Biochemist: The target is outer spore coat protein CotE.

Its sequence is: MSLDKDLQCREIYTKAVCGKGRKFSQVTNTVTPPHAPTSILGAWIINNQYDAVKSGESVEVVGTYDINIWYSYDRNTKTDVAKETISYVEAVPLHYLDKKHKSSTAEVSAVATQEPNCVEANISSHGDSVVIRVEREFKVEMIAETKVCVVVCANGCDDDDDKHVDFDHEGDGDFEDLDPDLLDDELN

The starting minibinder is: GYGVFLFKLSSKLLDLIVEEATKEYPKLVEQWEKGEITEEELLQIINKKMKEEIKRYEELQKQ

Folding the sequences together gives this model.
């Protein structure tokens, strides 16, 4: 870093993470088994599948999962498994890191940081269904085009003597060998 | 990759686990009807068996 006042800034256009969000949720699902349950022996959620869609100031996580209820019926003399696929929409608010982003270029993604999981299962007061409480957590990101000001060397990659020293242009494959930390650290 | 197949395999694996744990249920019901165990004991035994089968199959899946 230069200690003097000759720092030069240049705007660049790039795709960057311009928004983030995280949401923990508790929801209730109800399953009606083919037999009136006597006892709940187990309840599981599997096959969570989802996509992310930008919706206003939020990312909507749109998905499905399969509820499996192992239960007894006929006064605890028999068992069965009830299975049901549930569709859901979870709206996760975005916290914008860059409000100057070009919204027409925004792309969103989501990842379950806690997969939907059954934390409680009870037989309904009417005795004909099973009510489960489900917990889940999603983290979302938005990437978009934006302008970023970067600090450049005062004389570029330098050498402004009259002879122009050739830079070693092996850097054309400067691919993404660059450590993201290297790109970010100097600006923090 | 194997992650996608695991979701489907996990569904089939869960079915196998439940089937295995359930094998003993009719015998437990007979014991309960004879007064050899209570209804609470019946449910505790089957719940414990289910947890054991889940753990066993989870370990096999890692191989």
């Amino acid at each position: 870093m230069s200690l003097d006042k000759d720092l030069q800034c240049r705007e660049i256009y790039t795709k960057a993470v311009c928004g983030k969000g995280r949401k923990f949720s508790q929801v209730t699902n109800t399953v009606t088994p083919p037999h009136a349950p006597t006892s709940i022996l187990g309840a599981w959620i599997i096959n969570n599948q989802y996509d992310a869609v930008k919706s206003g100031e939020s990312v909507e996580v749109v998905g499905t999962y399969d509820i499996n209820i192992w239960y007894s019926y006929d006064r605890n003399t028999k068992t069965d498994v009830a299975k049901e696929t549930i569709s859901y929409v979870e709206a996760v608010p975005l916290h914008y890191l860059d409000k100057k982003h070009k919204s027409s270029t925004a792309e969103v993604s989501a990842v379950a940081t806690q997969e939907p999981n059954c934390v409680e299962a009870n037989i309904s007061s009417h005795g004909d269904s099973v009510v489960i409480r489900v917990e889940r957590e999603f983290k979302v990101e938005m990437i978009a085009e934006t302008k970023v000001c970067v600090v450049v060397c005062a004389n570029g990659c330098d050498d402004d003597d009259d002879k122009h020293v050739d830079f070693d242009h092996e850097g054309d494959g400067d691919f993404e060998d660059l450590d993201p930390d290297l790109l970010d650290d100097e600006l923090n | 990759g194997y992650g996608v197949f695991l979701f489907k395999l996990s569904s089939k694996l869960l079915d196998l686990i439940v089937e295995e744990a359930t094998k003993e249920y009719p015998k437990l019901v007979e014991q309960w009807e004879k007064g050899e165990i209570t209804e609470e004991e019946l449910l505790q035994i089957i719940n414990k068996k289910m947890k054991e089968e889940i753990k066993r199959y989870e370990e096999l899946q890692k191989q």

Structural biologist: Each effect rests on a model's assessment of a predicted interface, so structures and outcomes alike are computed, not measured.

Biochemist: What does L42I do in the binder's second helix?

Structural biologist: It is predicted to diminish binding. Leu42 only grazes the target's Asn76, and the isoleucine design cannot be placed reliably, so the contacts do not explain the loss.

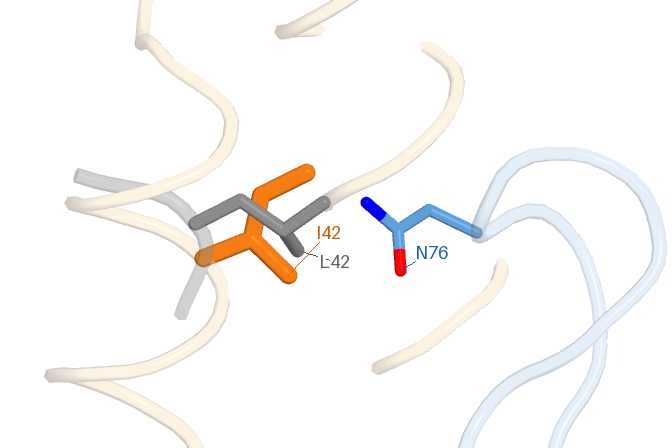
L42I laid onto the parent's pose near target Asn76, with the old side chain gray, the new one orange and target residues blue. Dashes in these pictures mark polar contacts in a single prediction; some don't hold up in repeat predictions, and the text doesn't count them.

Biochemist: And Y25Q, in the first helix?

Structural biologist: Predicted binding diminishes sharply. Tyr25 lies against the target's Asn76 and Thr79 and hydrogen-bonds to the Asn76 backbone. Glutamine's position is uncertain, but it probably lacks the reach and broad ring needed for both jobs.

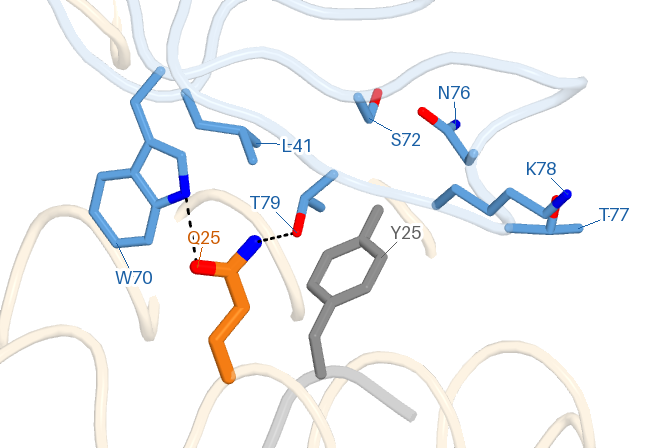
Y25Q with target residues including Asn76, Thr77 and Thr79.

Biochemist: What about L43A together with N47Y?

Structural biologist: The pair is predicted to diminish binding greatly. On the second helix, Leu43 rests on target Ser39, while Asn47 brushes target Leu41. Alanine may remove packing and tyrosine may crowd that strand, but no dependable pose emerges, and their effects cannot be separated.

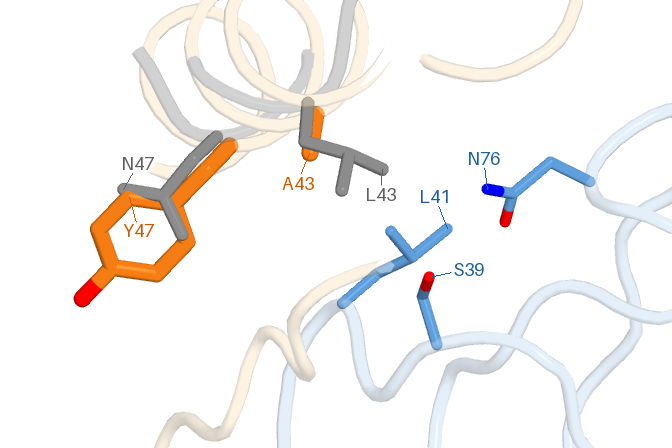
L43A and N47Y laid onto the parent's pose beside target Ser39, Leu41 and Asn76.

Biochemist: How does L43S fare alone?

Structural biologist: It diminishes predicted binding. Small, polar serine might give up leucine's contact with target Ser39, although the modelled complex is too uncertain to confirm that.

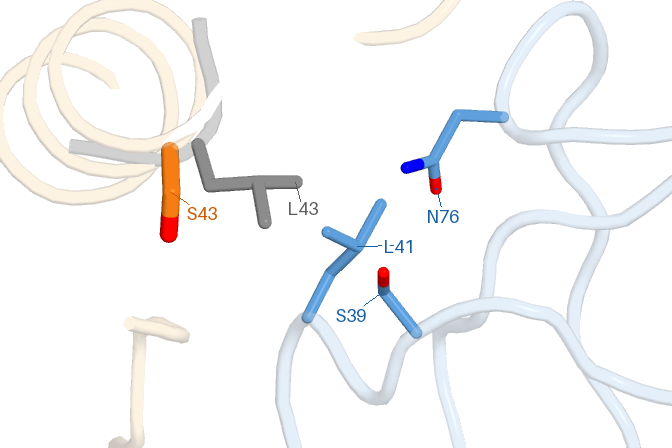
L43S overlaid on the parent's pose near target Ser39, Leu41 and Asn76.

Biochemist: What happens with T22R?

Structural biologist: Binding is expected to diminish. Thr22, on the first helix, sits against the target's Trp70, a strand residue that both binder helices contact. A long, charged arginine may be hard to accommodate there, though its placement is unresolved.

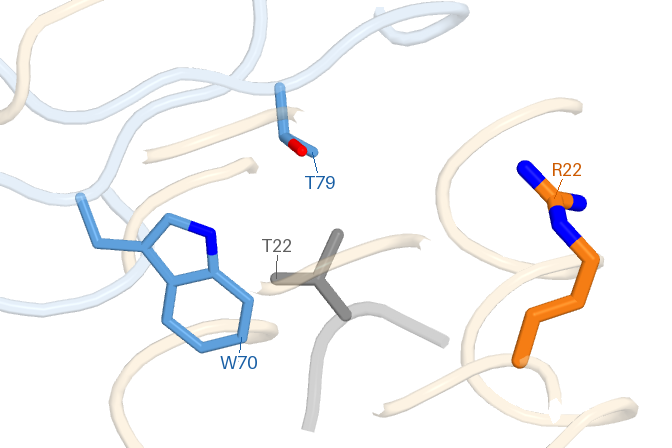
T22R laid onto the parent's pose beside target Trp70 and Thr79.

Biochemist: Suppose the design combines S11Y and M50V.

Structural biologist: That is predicted to diminish binding. Ser11 on the first helix skims target Ile46 and Asn47, while Met50 on the second spans target Trp44 and Trp70. Valine may be too short to bridge those rings, but there is no trustworthy pose, and the tyrosine could also be responsible.

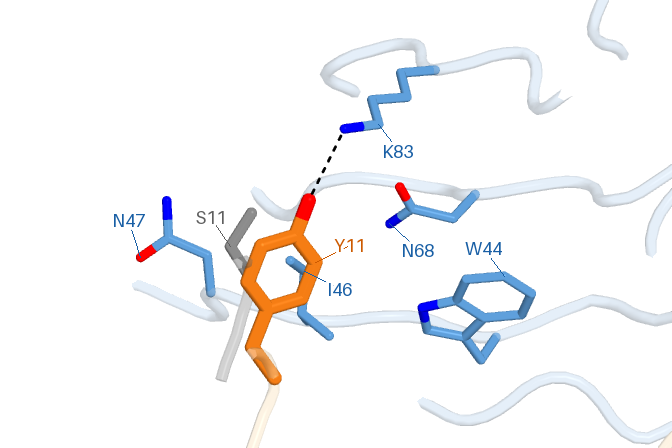
S11Y with target residues including Ile46, Asn47 and Lys83.

Biochemist: And T22F with V29L?

Structural biologist: Computed binding diminishes steeply. In the parent sequence, Thr22 meets target Trp70 and Val29 meets target Thr77. Both substitutions add bulk to the first helix's contact face, which might keep it from seating. Without a reliable structure, neither can be singled out.

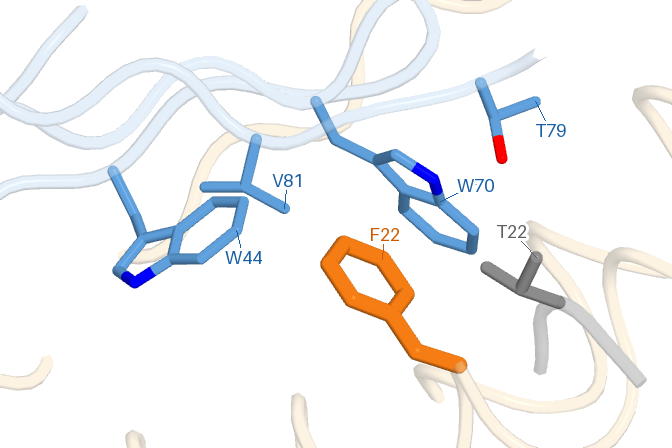
T22F beside target Trp44, Trp70, Thr79 and Val81.

Biochemist: What comes of L14R plus I54V?

Structural biologist: They are predicted to diminish binding substantially. Leu14 on the first helix contacts target Trp44, Ile46 and Asn68, and Ile54 on the second also reaches Trp44. The new arrangement is unclear, but adding charge to this largely nonpolar patch while trimming a hydrophobic partner plausibly spoils the fit.

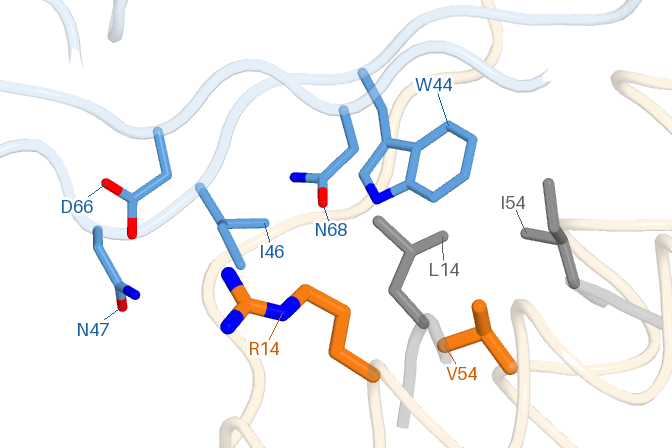
L14R and I54V with target residues including Trp44, Ile46 and Asn68.

Biochemist: How about V18L and M50L together?

Structural biologist: Modelled binding diminishes. The binder's Val18 touches target Trp70 and Val81, and its Met50 lies across both target tryptophans. Neither leucine can be located with confidence. Since both substitutions remain hydrophobic, shape probably matters at one or both positions.

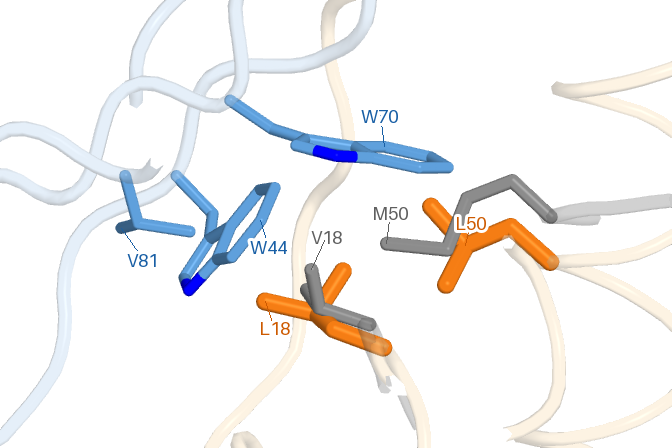
V18L and M50L beside target Trp44, Trp70 and Val81.

Biochemist: What if V29T accompanies L43S?

Structural biologist: This design is predicted to diminish binding severely. The loss exceeds that of L43S alone, suggesting that V29T adds a cost. Threonine swaps a valine methyl for a hydroxyl, perhaps weakening the packing against target Thr77, though the pose is uncertain. The starting design remains the parent sequence.

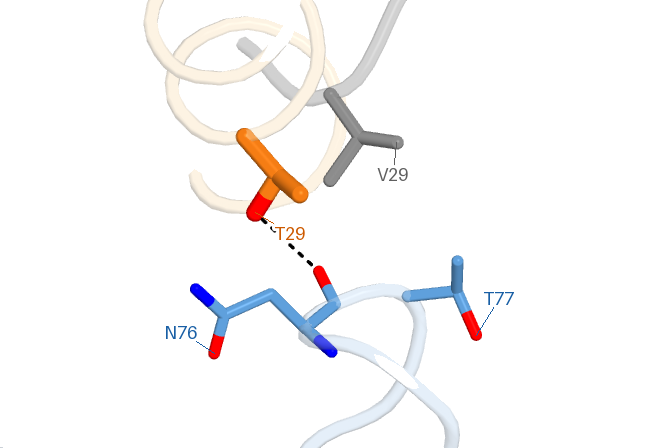
V29T next to target Asn76 and Thr77.

Biochemist: What do G3L and S11E do?

Structural biologist: Together they are predicted to boost binding, and this becomes the parent sequence. Where Ser11 makes only glancing contact, Glu11 settles against target Ile46 and forms a salt bridge with target Lys83, despite the nearby negative charge of target Asp66. In the binder's N-terminal loop, Gly3 has no steady partner, whereas Leu3 lightly touches target Gly42 and Ala43. The binder's Leu14 loses contact with target Trp44 and Asn68. The salt bridge is a plausible contributor, but neither substitution is tested alone.

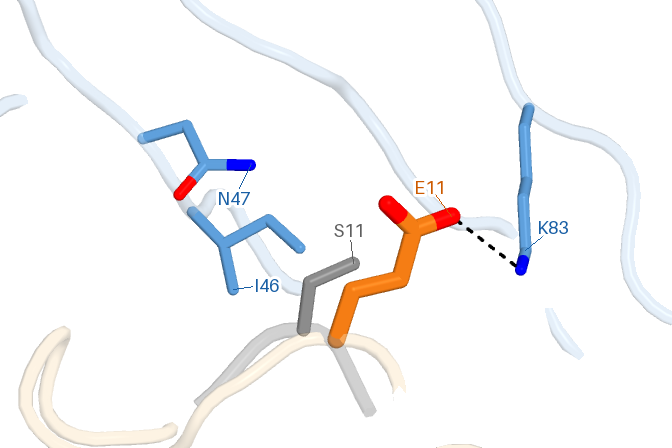
S11E with target Ile46, Asn47 and Lys83.

Biochemist: On that parent, what does W32F do?

Structural biologist: It diminishes predicted binding. Trp32, on the first helix, leans on Asn76 in a target loop, whereas phenylalanine only grazes the neighboring Arg75. The smaller ring probably covers that loop less well. The binder's Met50 also loses target Trp44, and new contacts from its N-terminal loop apparently do not compensate.

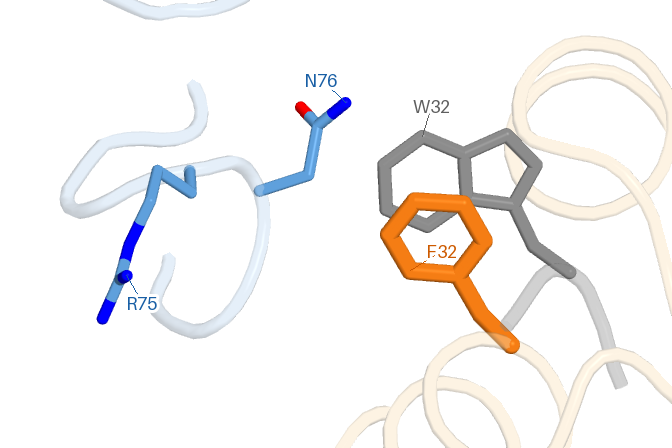
W32F beside target Arg75 and Asn76.

Biochemist: And Y25F?

Structural biologist: Binding is predicted to diminish greatly. Tyr25 in this parent lies along target residues Asn76 to Thr79. Phenylalanine still contacts target Asn76 and Thr79, plus Leu41 and Ser72, but has no hydroxyl for the hydrogen bond to the Asn76 backbone. The binder's Val29 also loses target Thr77. Taken with Y25Q, this suggests that the site needs ring and hydroxyl together.

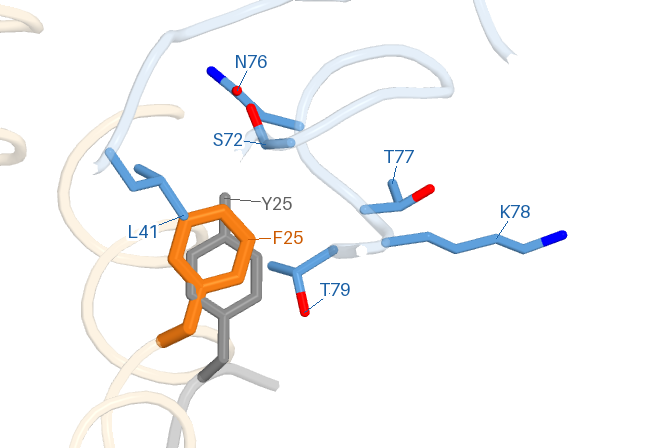
Y25F with target residues including Leu41, Ser72, Asn76 and Thr79.

Biochemist: What about F7P, in the N-terminal loop?

Structural biologist: It gives a large predicted boost to binding and is carried forward. Phe7 rests on target Ile45 and Ile46, while Pro7 sits against target Trp44. Nearby, binder Tyr2 gains contact with target Leu41, binder Leu3 forms a backbone hydrogen bond with that same residue, and binder Leu6 meets target Asn117. Proline restricts backbone motion, so it may favor a loop shape that fits along the target's strands.

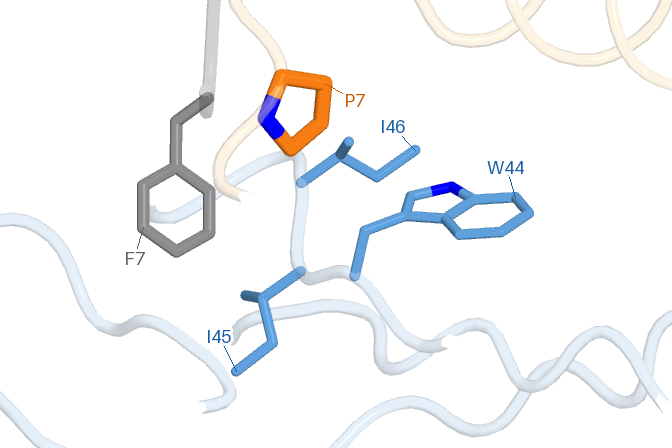
F7P with the earlier binder laid onto the new pose, beside target Trp44, Ile45 and Ile46.

Biochemist: How does L6K with A21I compare?

Structural biologist: The combination boosts predicted binding and becomes the parent sequence. Both positions keep their partners: Lys6 contacts target Asn117, and Ile21, on the first helix, contacts target Trp70. Isoleucine may cover that ring more fully than alanine, but the loop also rearranges. Binder Val4 gains target Val119 and Glu120, and binder Phe5 gains target Gly42, while binder Tyr2 releases target Ile40, Leu41 and Ala121. The gain cannot be assigned to either substitution.

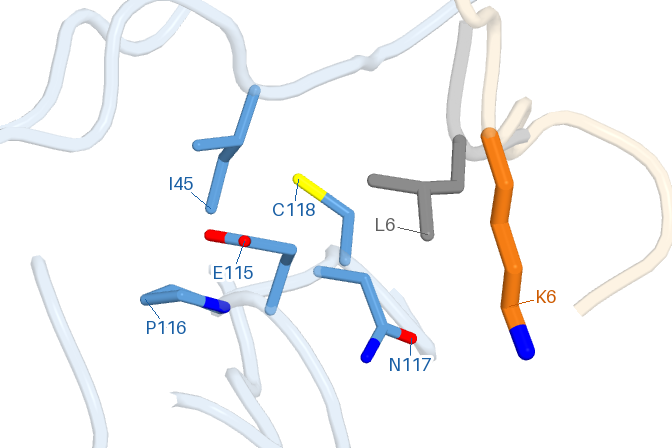
L6K with target residues including Pro116, Asn117 and Cys118.

Biochemist: What is the effect of L43P?

Structural biologist: Predicted binding is essentially unchanged, so the parent sequence stays. Here Leu43 only skims target Ser39, Ile40 and Leu41, as does proline. Other contacts trade off: for example, binder Asn47 gains a hydrogen bond to the target's Leu41 backbone, while binder Glu39 loses one to target Ser39. Proline often strains helices, but may be tolerated this early in one. The contrast with L43S could reflect proline's nonpolar ring or the different parent.

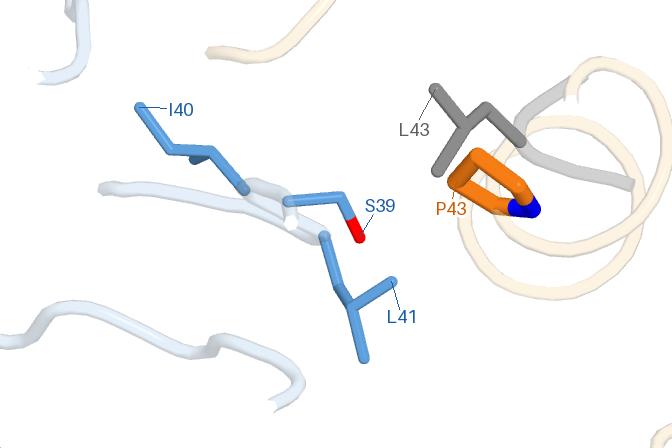
L43P beside target Ser39, Ile40 and Leu41.

Biochemist: And T22Q?

Structural biologist: It leaves expected binding about level and is not kept. Thr22 now makes only faint contact with target Trp70 and Thr79, whereas glutamine packs against and hydrogen-bonds to both. Binder Tyr25, however, loses target Leu41. That loss, or the cost of ordering and desolvating glutamine, may cancel the benefit.

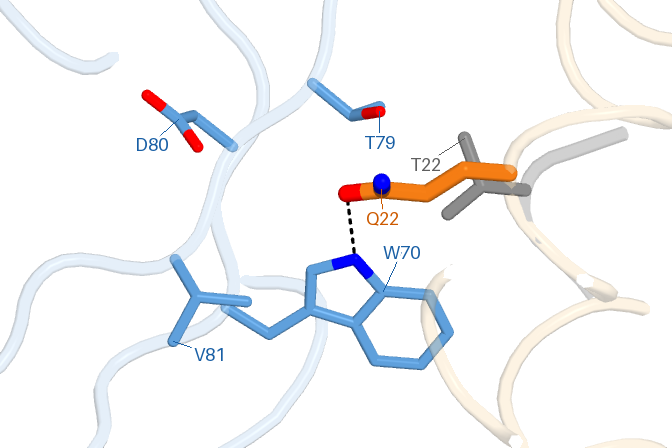
T22Q with target Trp70, Thr79, Asp80 and Val81.

Biochemist: Which design ranks best overall?

Structural biologist: The one carrying G3L, L6K, F7P, S11E and A21I, which together are predicted to boost binding greatly over the start, with a confidently modelled interface.

Its sequence is: GYLVFKPKLSEKLLDLIVEEITKEYPKLVEQWEKGEITEEELLQIINKKMKEEIKRYEELQKQ

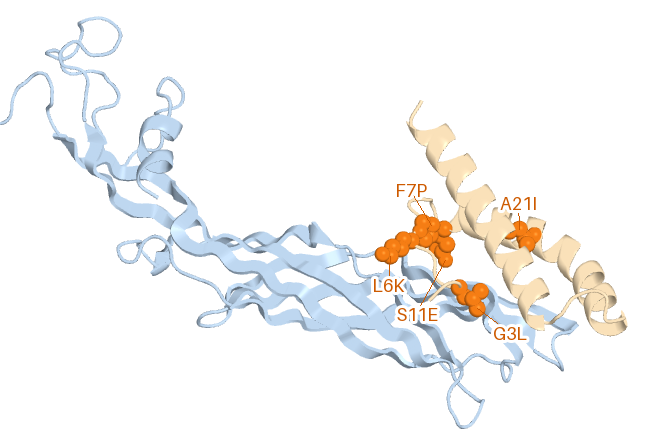
The whole final complex, with the target pale blue, the binder pale orange and side chains that differ from the start as orange spheres.

Biochemist: So what does this target want from a binder?

Structural biologist: The predictions favor well-fitted hydrophobic side chains over the target's Trp44 and Trp70, supplied by binder Val18, Ile21, Ile46 and Met50. Around target Asn76, they favor binder Tyr25, with both ring and hydroxyl, and the broad Trp32, alongside a hydrogen bond from Glu39. The binder's acidic Glu11 and Asp15 pair with target Lys83.

They also favor an N-terminal loop that follows the target's strands. In the best design, binder Pro7 rests on target Trp44, the backbones of binder Leu3 and Phe5 hydrogen-bond to target Ala43, and binder Val4 and Lys6 cover the target stretch from Asn117 to Glu120.

On the binder, the predictions argue against replacing Tyr25, shrinking Trp32, or placing arginine at 22, isoleucine at 42 or serine at 43. Paired substitutions suggest caution, less directly, about charge at 14, polarity at 29, added bulk at both 22 and 29, and shorter branched residues at 50.